A binder to this site on an ABM domain-containing protein from Actinomycetes must satisfy two kinds of surface at once. Helices present aromatic and aliphatic side chains among charged ones, while the neighbouring strands offer backbone groups that need hydrogen-bond partners once water is displaced.

The target sequence is: MPYAVIARYRVAPEDTAVVRAALEKMRTHTLREPGNLLYILHTDPADPAIFTIYEQYADESGFEAHKNTPHFAEHILGTIFPRLTERVVSFGSVLD

The starting binder, a nanobody of 125 residues, is: QVQLVESGGGSVQAGGSLRLSCAASGSLSGIDVLGWFRQAPGKEREGVAALLTSNGITYYANSVKGRFTVSLDNAKNTVYLQMNSLKPEDTALYYCAALDLSVRRVTGPGGYDYWGQGTQVTVSA

Predicted starting complex, target first:
């Protein structure tokens, strides 16, 4: 069954533009992964320093493969994570 | 639970080399990323290098790319940062950090769960 990941990232206000750009690149590459089903970026209407990413994978192994990609290392680990002040993640199985 | 202890810092002239070590106590099971950060006086902590434990993929900050190499010795549970062609601007307190991507909530700089106490690197002109 599809495996869902909901990630929320908080950054310093001055980092919002660079993190948004990195997330957009991340989306481009992730949508090409065979195991990814969707990758939707959100901002919080009340706080532009909060990003939410809703992701789905064909199964949990699809998410495992996603974490092992060069684009994950470059954009998530190299650009976004050093700028985070908080990260929250939730996981789910998609209900029919 | 992982405890991280850095070593190998010191003073060196510009152009020189140092190798930092970070010994992890306990199992690296569950740790997805091992990384190096640094903090110069009066500056914010910044990411330097990271390594994915599952497949060895690495990332480097642009300022150190081509000069620094991160590696992992699984048998010793030790991650290394080989620093070559050192410059005065590399002077900083260097931290080892570990990340478990399954942790549901992390607050604090860099989003990493576990941190060492740091080792000083000083590069003279």
């Amino acid at each position: 069954m599809p495996y869902a990941v909901i990630a929320r990232y908080r950054v310093a206000p001055e980092d919002t533009a660079v993190v948004r750009a990195a997330l957009e690149k991340m989306r481009t590459h992730t949508l090409r992964e065979p195991g990814n089903l969707l990758y939707i970026l959100h901002t919080d209407p009340a706080d532009p320093a909060i990003f939410t990413i809703y992701e789905q994978y064909a199964d949990e192994s699809g998410f495992e493969a996603h974490k092992n990609t060069p684009h994950f290392a470059e954009h998530i680990l190299g650009t976004i994570f050093p700028r985070l002040t908080e990260r929250v993640v939730s996981f789910g199985s998609v209900l029919d | 639970q992982v405890q991280l202890v850095e070593s190998g810092g010191g003073s060196v002239q510009a152009g020189g080399s140092l190798r930092l070590s970070c010994a992890a106590s306990g199992s690296l099971s569950g740790i997805d990323v091992l990384g190096w950060f640094r903090q110069a006086p009066g500056k914010e902590r910044e990411g330097v290098a990271a390594l994915l434990t599952s497949n060895g993929i690495t990332y480097y900050a642009n300022s150190v790319k081509g000069r620094f190499t991160v590696s992992l010795d699984n048998a010793k549970n030790t991650v290394y940062l080989q620093m070559n062609s050192l410059k005065p601007e590399d002077t900083a307190l260097y931290y080892c950090a570990a990340l478990d991507l399954s942790v549901r909530r992390v607050t604090g700089p860099g989003g990493y769960d576990y941190w060492g106490q740091g080792t000083q690197v000083t590069v003279s002109a």

Residues are numbered sequentially along each chain, not by an antibody scheme, and every substitution is in the binder. All structures and binding outcomes described here are computed predictions, and none has been measured.

In the starting model, CDR1 and CDR2 meet the helices, while CDR3 reaches from them along the target strand spanning Thr85 to Phe91. Each mutant is compared with the parent sequence, meaning the best design up to that point.

## Ser54Tyr

Ser54Tyr, in CDR2, leaves predicted binding essentially unchanged. Serine hydrogen-bonds to target Asn68, whereas tyrosine rests against it, so packing may compensate for the lost bond. Contacts with target Pro82 and Glu74 disappear elsewhere, and the substitution is not kept.

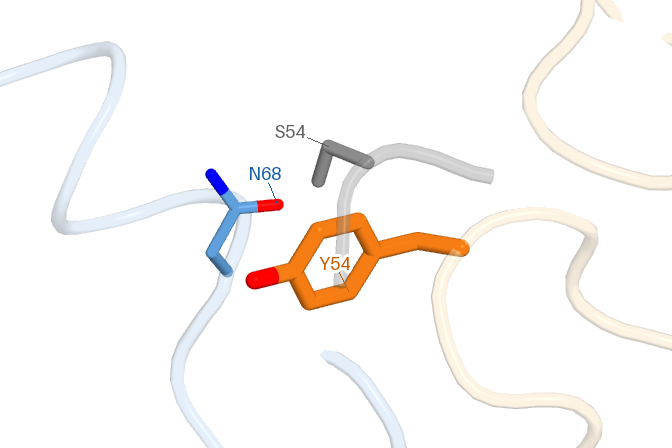
Ser54Tyr beside target Asn68, with the old side chain gray, the new one orange and the target blue. Each close-up shows one of several predicted models, with close polar atoms joined by dashes; the text goes by what most predictions agree on, which may be fewer bonds.

## Leu101Asp

The CDR3 substitution Leu101Asp is predicted to be damaging. Leucine lies against target Lys67, Phe72 and Phe81, a largely nonpolar setting that probably suits a carboxylate poorly. The mutant cannot be placed reliably on the target, so its contacts are unknown.

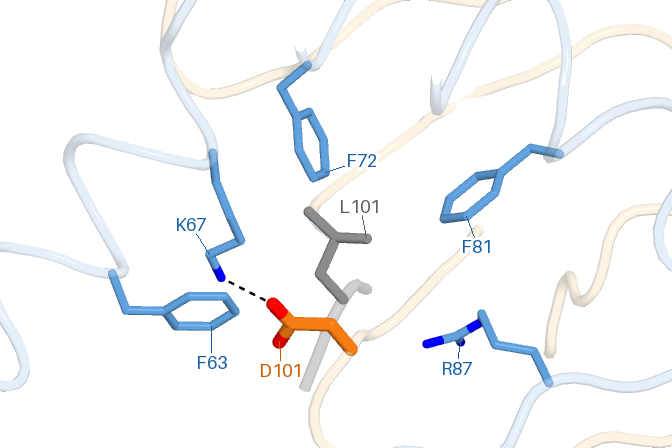
Leu101Asp with target Lys67, Phe72 and Phe81.

## Ser54Gly and Ser102Arg

Together, Ser54Gly and Ser102Arg give a predicted gain. Gly54 preserves a hydrogen bond to target Asn68 through its backbone. In CDR3, Ser102 only grazes target Phe91, but arginine packs against that ring, hydrogen-bonds to Tyr3 and forms salt bridges with Glu60 and Glu64, despite the nearby positive Lys67.

Elsewhere, binder Asp32 gains a salt bridge to target Lys67, while binder Gly108 loses its backbone bond to Thr85. Arginine's reach and charge plausibly explain the result, although neither substitution is tested alone. Both enter the parent sequence.

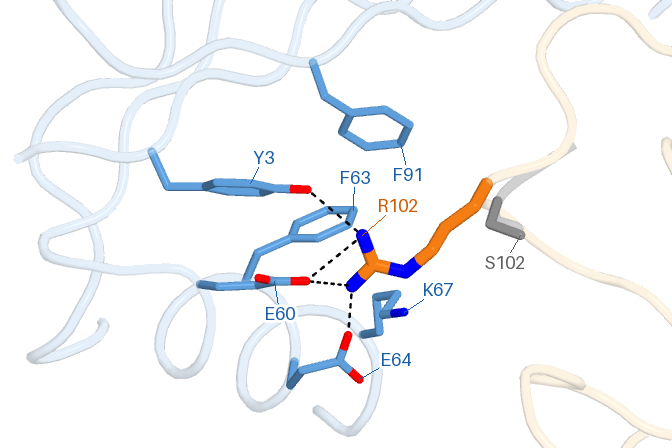
Ser102Arg with target Tyr3, Glu60, Glu64, Lys67 and Phe91.

## Asp113Asn

The Asp113Asn mutant is expected to be a stronger binder and becomes the parent sequence. This CDR3 aspartate forms a salt bridge with target Arg87, which the neutral amide scarcely contacts. Binder Leu99 also loses its packing against Arg87, so the contacts do not explain the improvement.

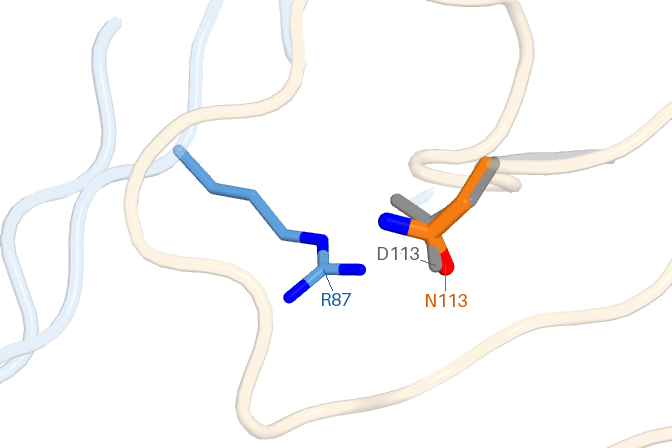
Asp113Asn beside target Arg87.

## Arg105Pro and Thr107Asn

Combining Arg105Pro and Thr107Asn in CDR3 produces a large predicted loss. Both original residues touch target Glu86, the arginine through a salt bridge as well as packing. The mutant sits differently, with Pro105 against target Val89, and Asn107 against Val88 and bonded to the Val89 backbone. Lost charge pairing and proline's restricted backbone may both contribute, but the two substitutions cannot be separated.

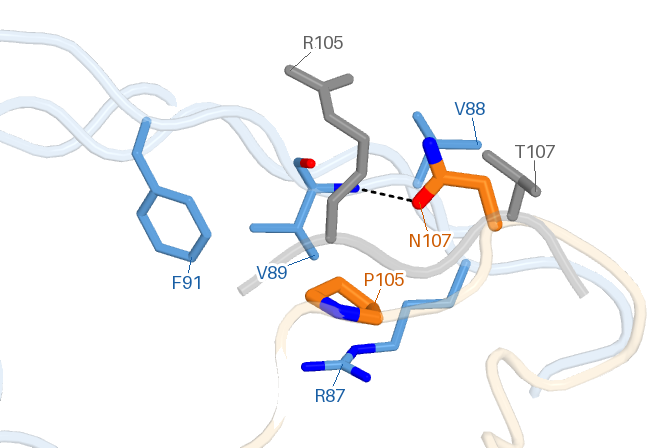
Arg105Pro and Thr107Asn near target Arg87, Val88 and Val89, with the old binder overlaid on the new pose.

## Leu101Asp in the current parent sequence

When Leu101Asp is made in the current parent sequence, predicted binding is greatly reduced. Aspartate contacts target Phe63 and forms a salt bridge with Lys67, but gives up leucine's packing against Phe72 and Phe81. An ion pair apparently cannot replace nonpolar cover for these rings.

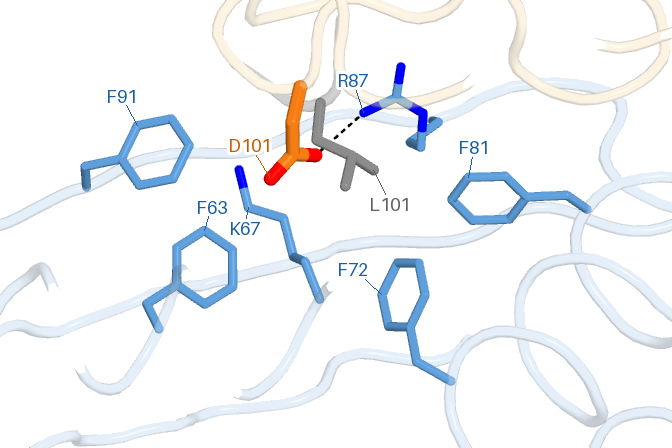
Leu101Asp among target Phe63, Lys67, Phe72 and Phe81.

## Ile57Phe

Ile57Phe, in CDR2, is predicted to be tolerated, without a clear benefit. Either side chain rests on target Pro70, suggesting that the larger ring adds little. Binder Leu99 regains contact with target Arg87, while Gly54 loses its bond to target Asn68. The parent sequence keeps isoleucine.

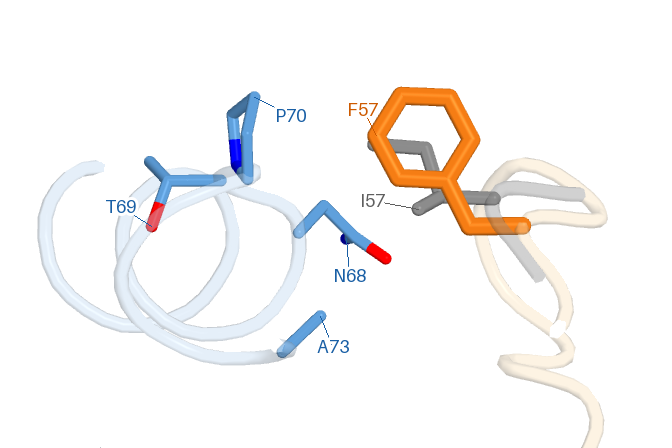
Ile57Phe near target Asn68, Pro70 and Ala73.

## Val33Leu and Val103Thr

A mutant carrying Val33Leu in CDR1 and Val103Thr in CDR3 is expected to be a weaker binder. Position 33 still lies against target Leu77, and position 103 remains only marginally in contact with Arg87 and Val89. The bond from binder Gly54 to target Asn68 is lost, but that also happens with the tolerated Ile57Phe, leaving the cause unclear.

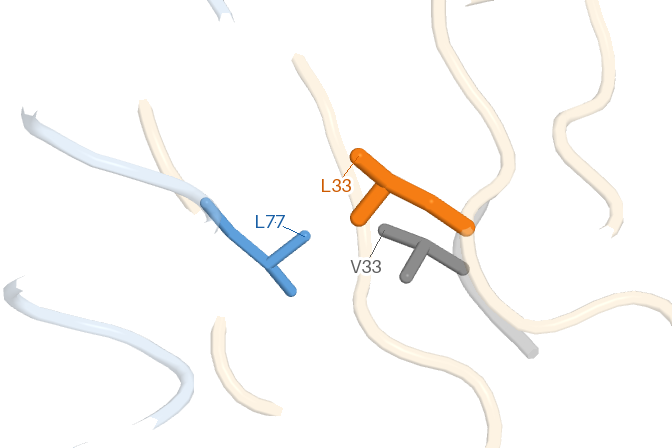
Val33Leu beside target Leu77.

## Arg105Ile

Arg105Ile is predicted to be harmful. Isoleucine maintains packing against target Val88 but loses both the salt bridge and the packing with Glu86. Since no other contacts change, engagement of that glutamate is probably what arginine contributes.

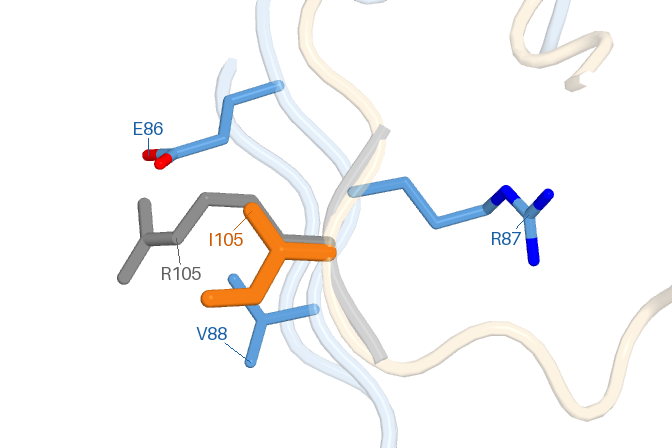
Arg105Ile with target Glu86, Arg87 and Val88.

## Gly110Asn

With Gly110Asn in CDR3, predicted binding is improved. Glycine only brushes target Phe81 and Pro82, whereas Asn110 forms a backbone-to-backbone hydrogen bond with Phe81, and binder Gly108 recovers its bond to target Thr85. A better-seated loop may outweigh the contacts lost with target Leu77 and Arg87. The substitution is carried forward.

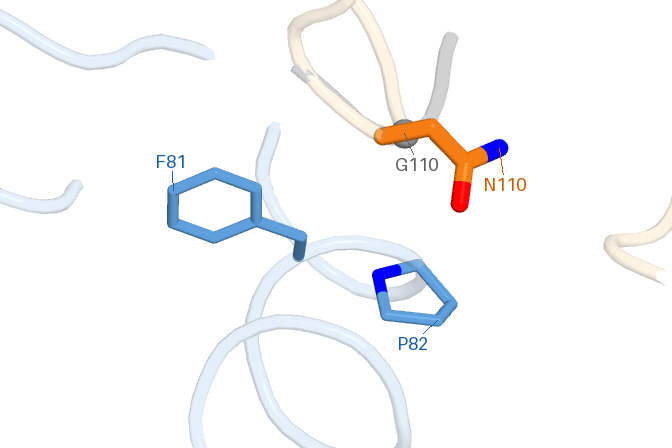
Gly110Asn beside target Phe81 and Pro82.

## Arg105Leu

Arg105Leu brings a predicted loss. Leucine touches target Glu86 but cannot pair with its charge, and the Val88 contact disappears. As with isoleucine, nonpolar bulk seems an inadequate replacement for the salt bridge.

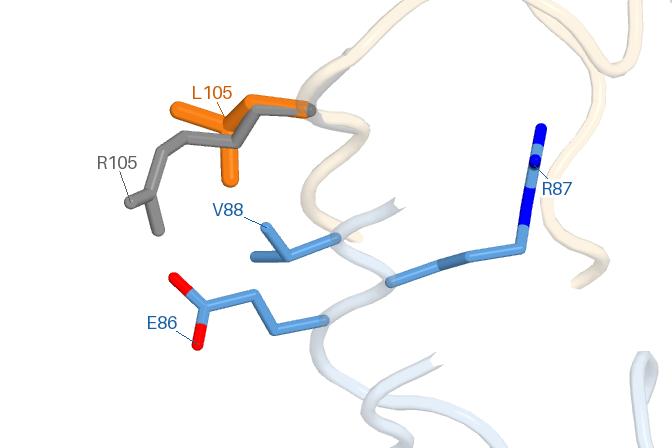
Arg105Leu with target Glu86, Arg87 and Val88.

## Tyr59Glu

In CDR2, Tyr59Glu is predicted to be severely damaging. Tyrosine spans target Ala73, Glu74 and Gly78, while glutamate reaches only Ala73. The likely costs are the loss of a broad ring against the helix and the arrival of negative charge near Glu74. Added CDR3 contacts with the target strand do not compensate.

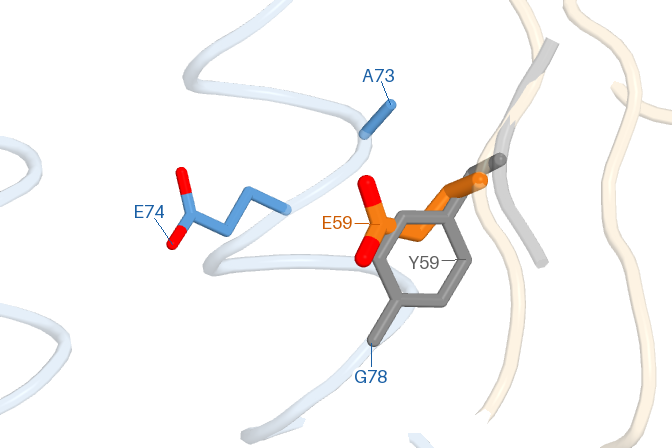
Tyr59Glu against target Ala73, Glu74 and Gly78.

## Asp32Glu

Asp32Glu, in CDR1, sharply reduces predicted binding. Both acids form a salt bridge with target Lys67 and lie near Glu64, so local contacts do not explain the difference. The longer side chain may disturb the wider fit: binder Gly54 and Arg102 lose contacts with target Asn68 and Phe91, respectively, and binder Arg105 approaches the like-charged target Arg8.

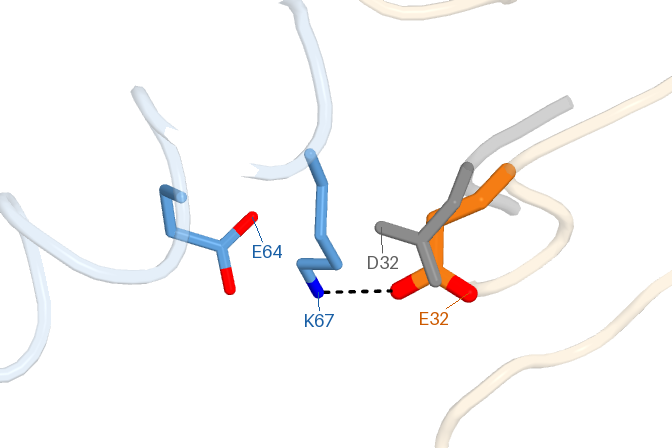
Asp32Glu beside target Glu64 and Lys67.

## Asp32Trp

The Asp32Trp mutant is expected to be a weaker binder. Tryptophan reaches target Phe72 and Leu77 and hydrogen-bonds to the Lys67 backbone, but forfeits the salt bridge. Binder Gly54 again loses its bond to target Asn68. Taken with the glutamate result, this suggests that the position suits a short acidic side chain.

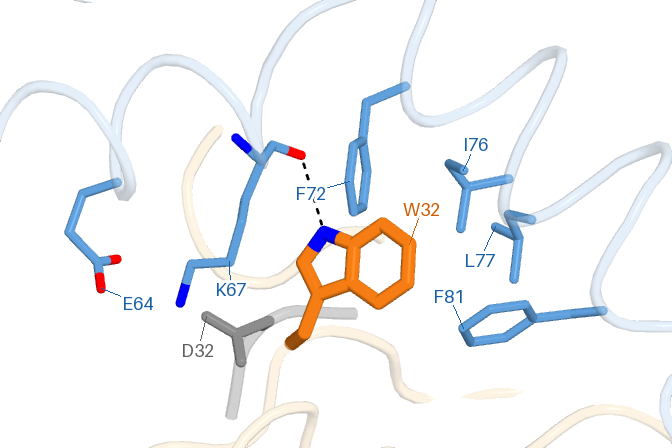
Asp32Trp among target Glu64, Lys67, Phe72 and Leu77.

## Arg105Thr

Predicted binding is reduced by Arg105Thr. Threonine hardly reaches target Glu86, Arg87 or Val88, so both the salt bridge and the packing are lost. Polarity without arginine's length and charge appears insufficient.

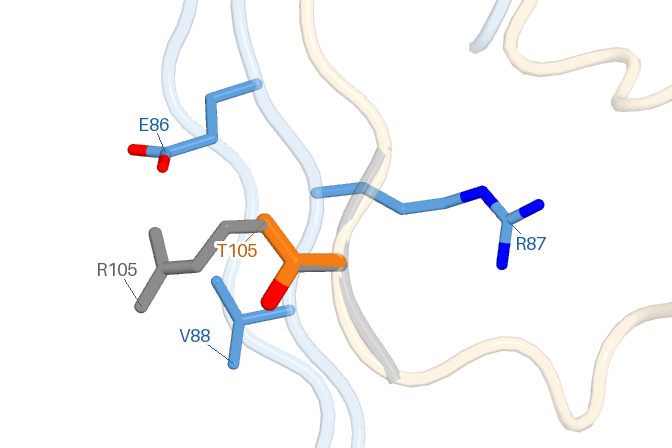
Arg105Thr with target Glu86, Arg87 and Val88.

## Ile57Arg and Val106Lys

Ile57Arg in CDR2 and Val106Lys in CDR3 are together predicted to be very harmful. Arg57 still rests on target Pro70, but Lys106 exchanges valine's backbone pairing with target Arg87 for packing against Glu86. Binder Gly111 also loses its bond to Arg87, and Asn110 switches its backbone partner from target Phe81 to Leu84. Disrupted strand pairing is a plausible cause, although neither substitution is isolated.

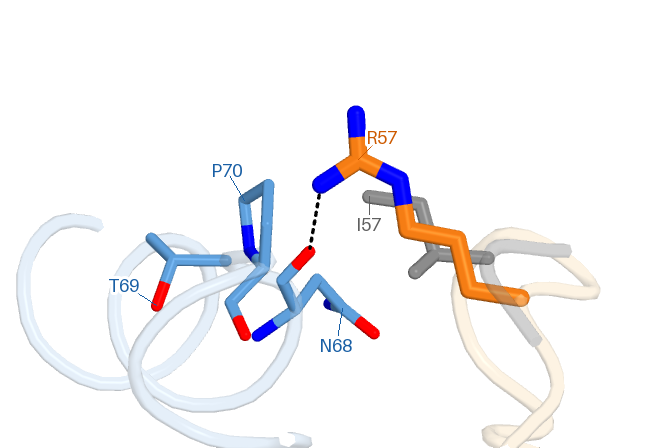
Ile57Arg near target Asn68, Thr69 and Pro70.

## Arg104Ile

The CDR3 substitution Arg104Ile gives a predicted loss. Backbone pairing with target Val89 survives, but the hydrogen bond to Ser90 does not. The nonpolar side chain's inability to make that bond probably accounts for the difference.

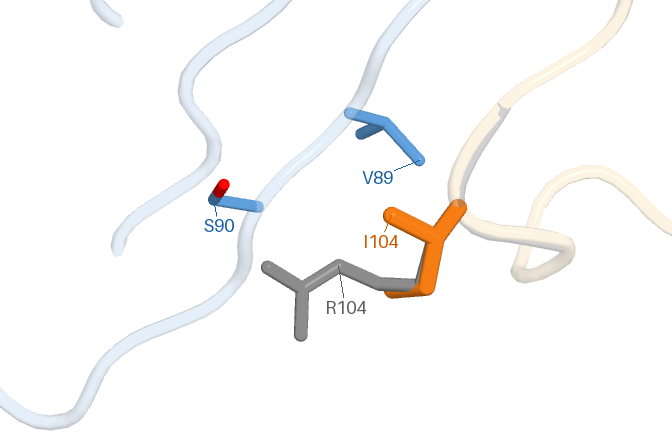
Arg104Ile beside target Val89 and Ser90.

## The resulting interface

The best design carries Ser54Gly, Ser102Arg, Gly110Asn and Asp113Asn. It is expected to be a much stronger binder than the starting nanobody, and its interface is modelled with confidence.

Its sequence is: QVQLVESGGGSVQAGGSLRLSCAASGSLSGIDVLGWFRQAPGKEREGVAALLTGNGITYYANSVKGRFTVSLDNAKNTVYLQMNSLKPEDTALYYCAALDLRVRRVTGPNGYNYWGQGTQVTVSA

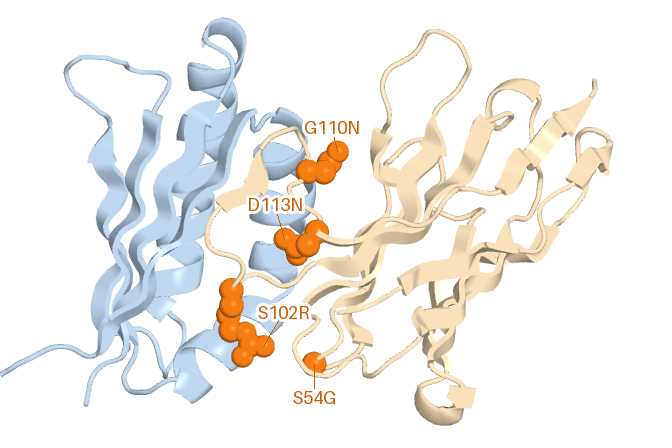
The final complex, with the target pale blue, the binder pale orange and the side chains that differ from the start as orange spheres.

Along the target strand, the predictions favor a CDR3 whose backbone at positions 104, 106 and 108 pairs with Val89, Arg87 and Thr85, with Asn110 bonding to the backbone of target Phe81. Arginine suits position 105, opposite target Glu86, and position 104, beside Ser90. Neutral asparagine is preferred to aspartate at 113. Arg102, favored jointly with Gly54, retains its packing against target Phe91 in the final model, though not its earlier salt bridges.

On the helices, the predictions favor nonpolar Leu101 against target Phe72 and Phe81, aromatic Tyr59 across Ala73, Glu74 and Gly78, and short, acidic Asp32 beside Lys67. Binder positions 54 and 57 allow some variation. The changes to avoid are acids at 59 or 101, larger residues at 32, uncharged replacements for Arg105, a nonpolar residue at 104, and combinations that disturb the pairing of CDR3 with the strand.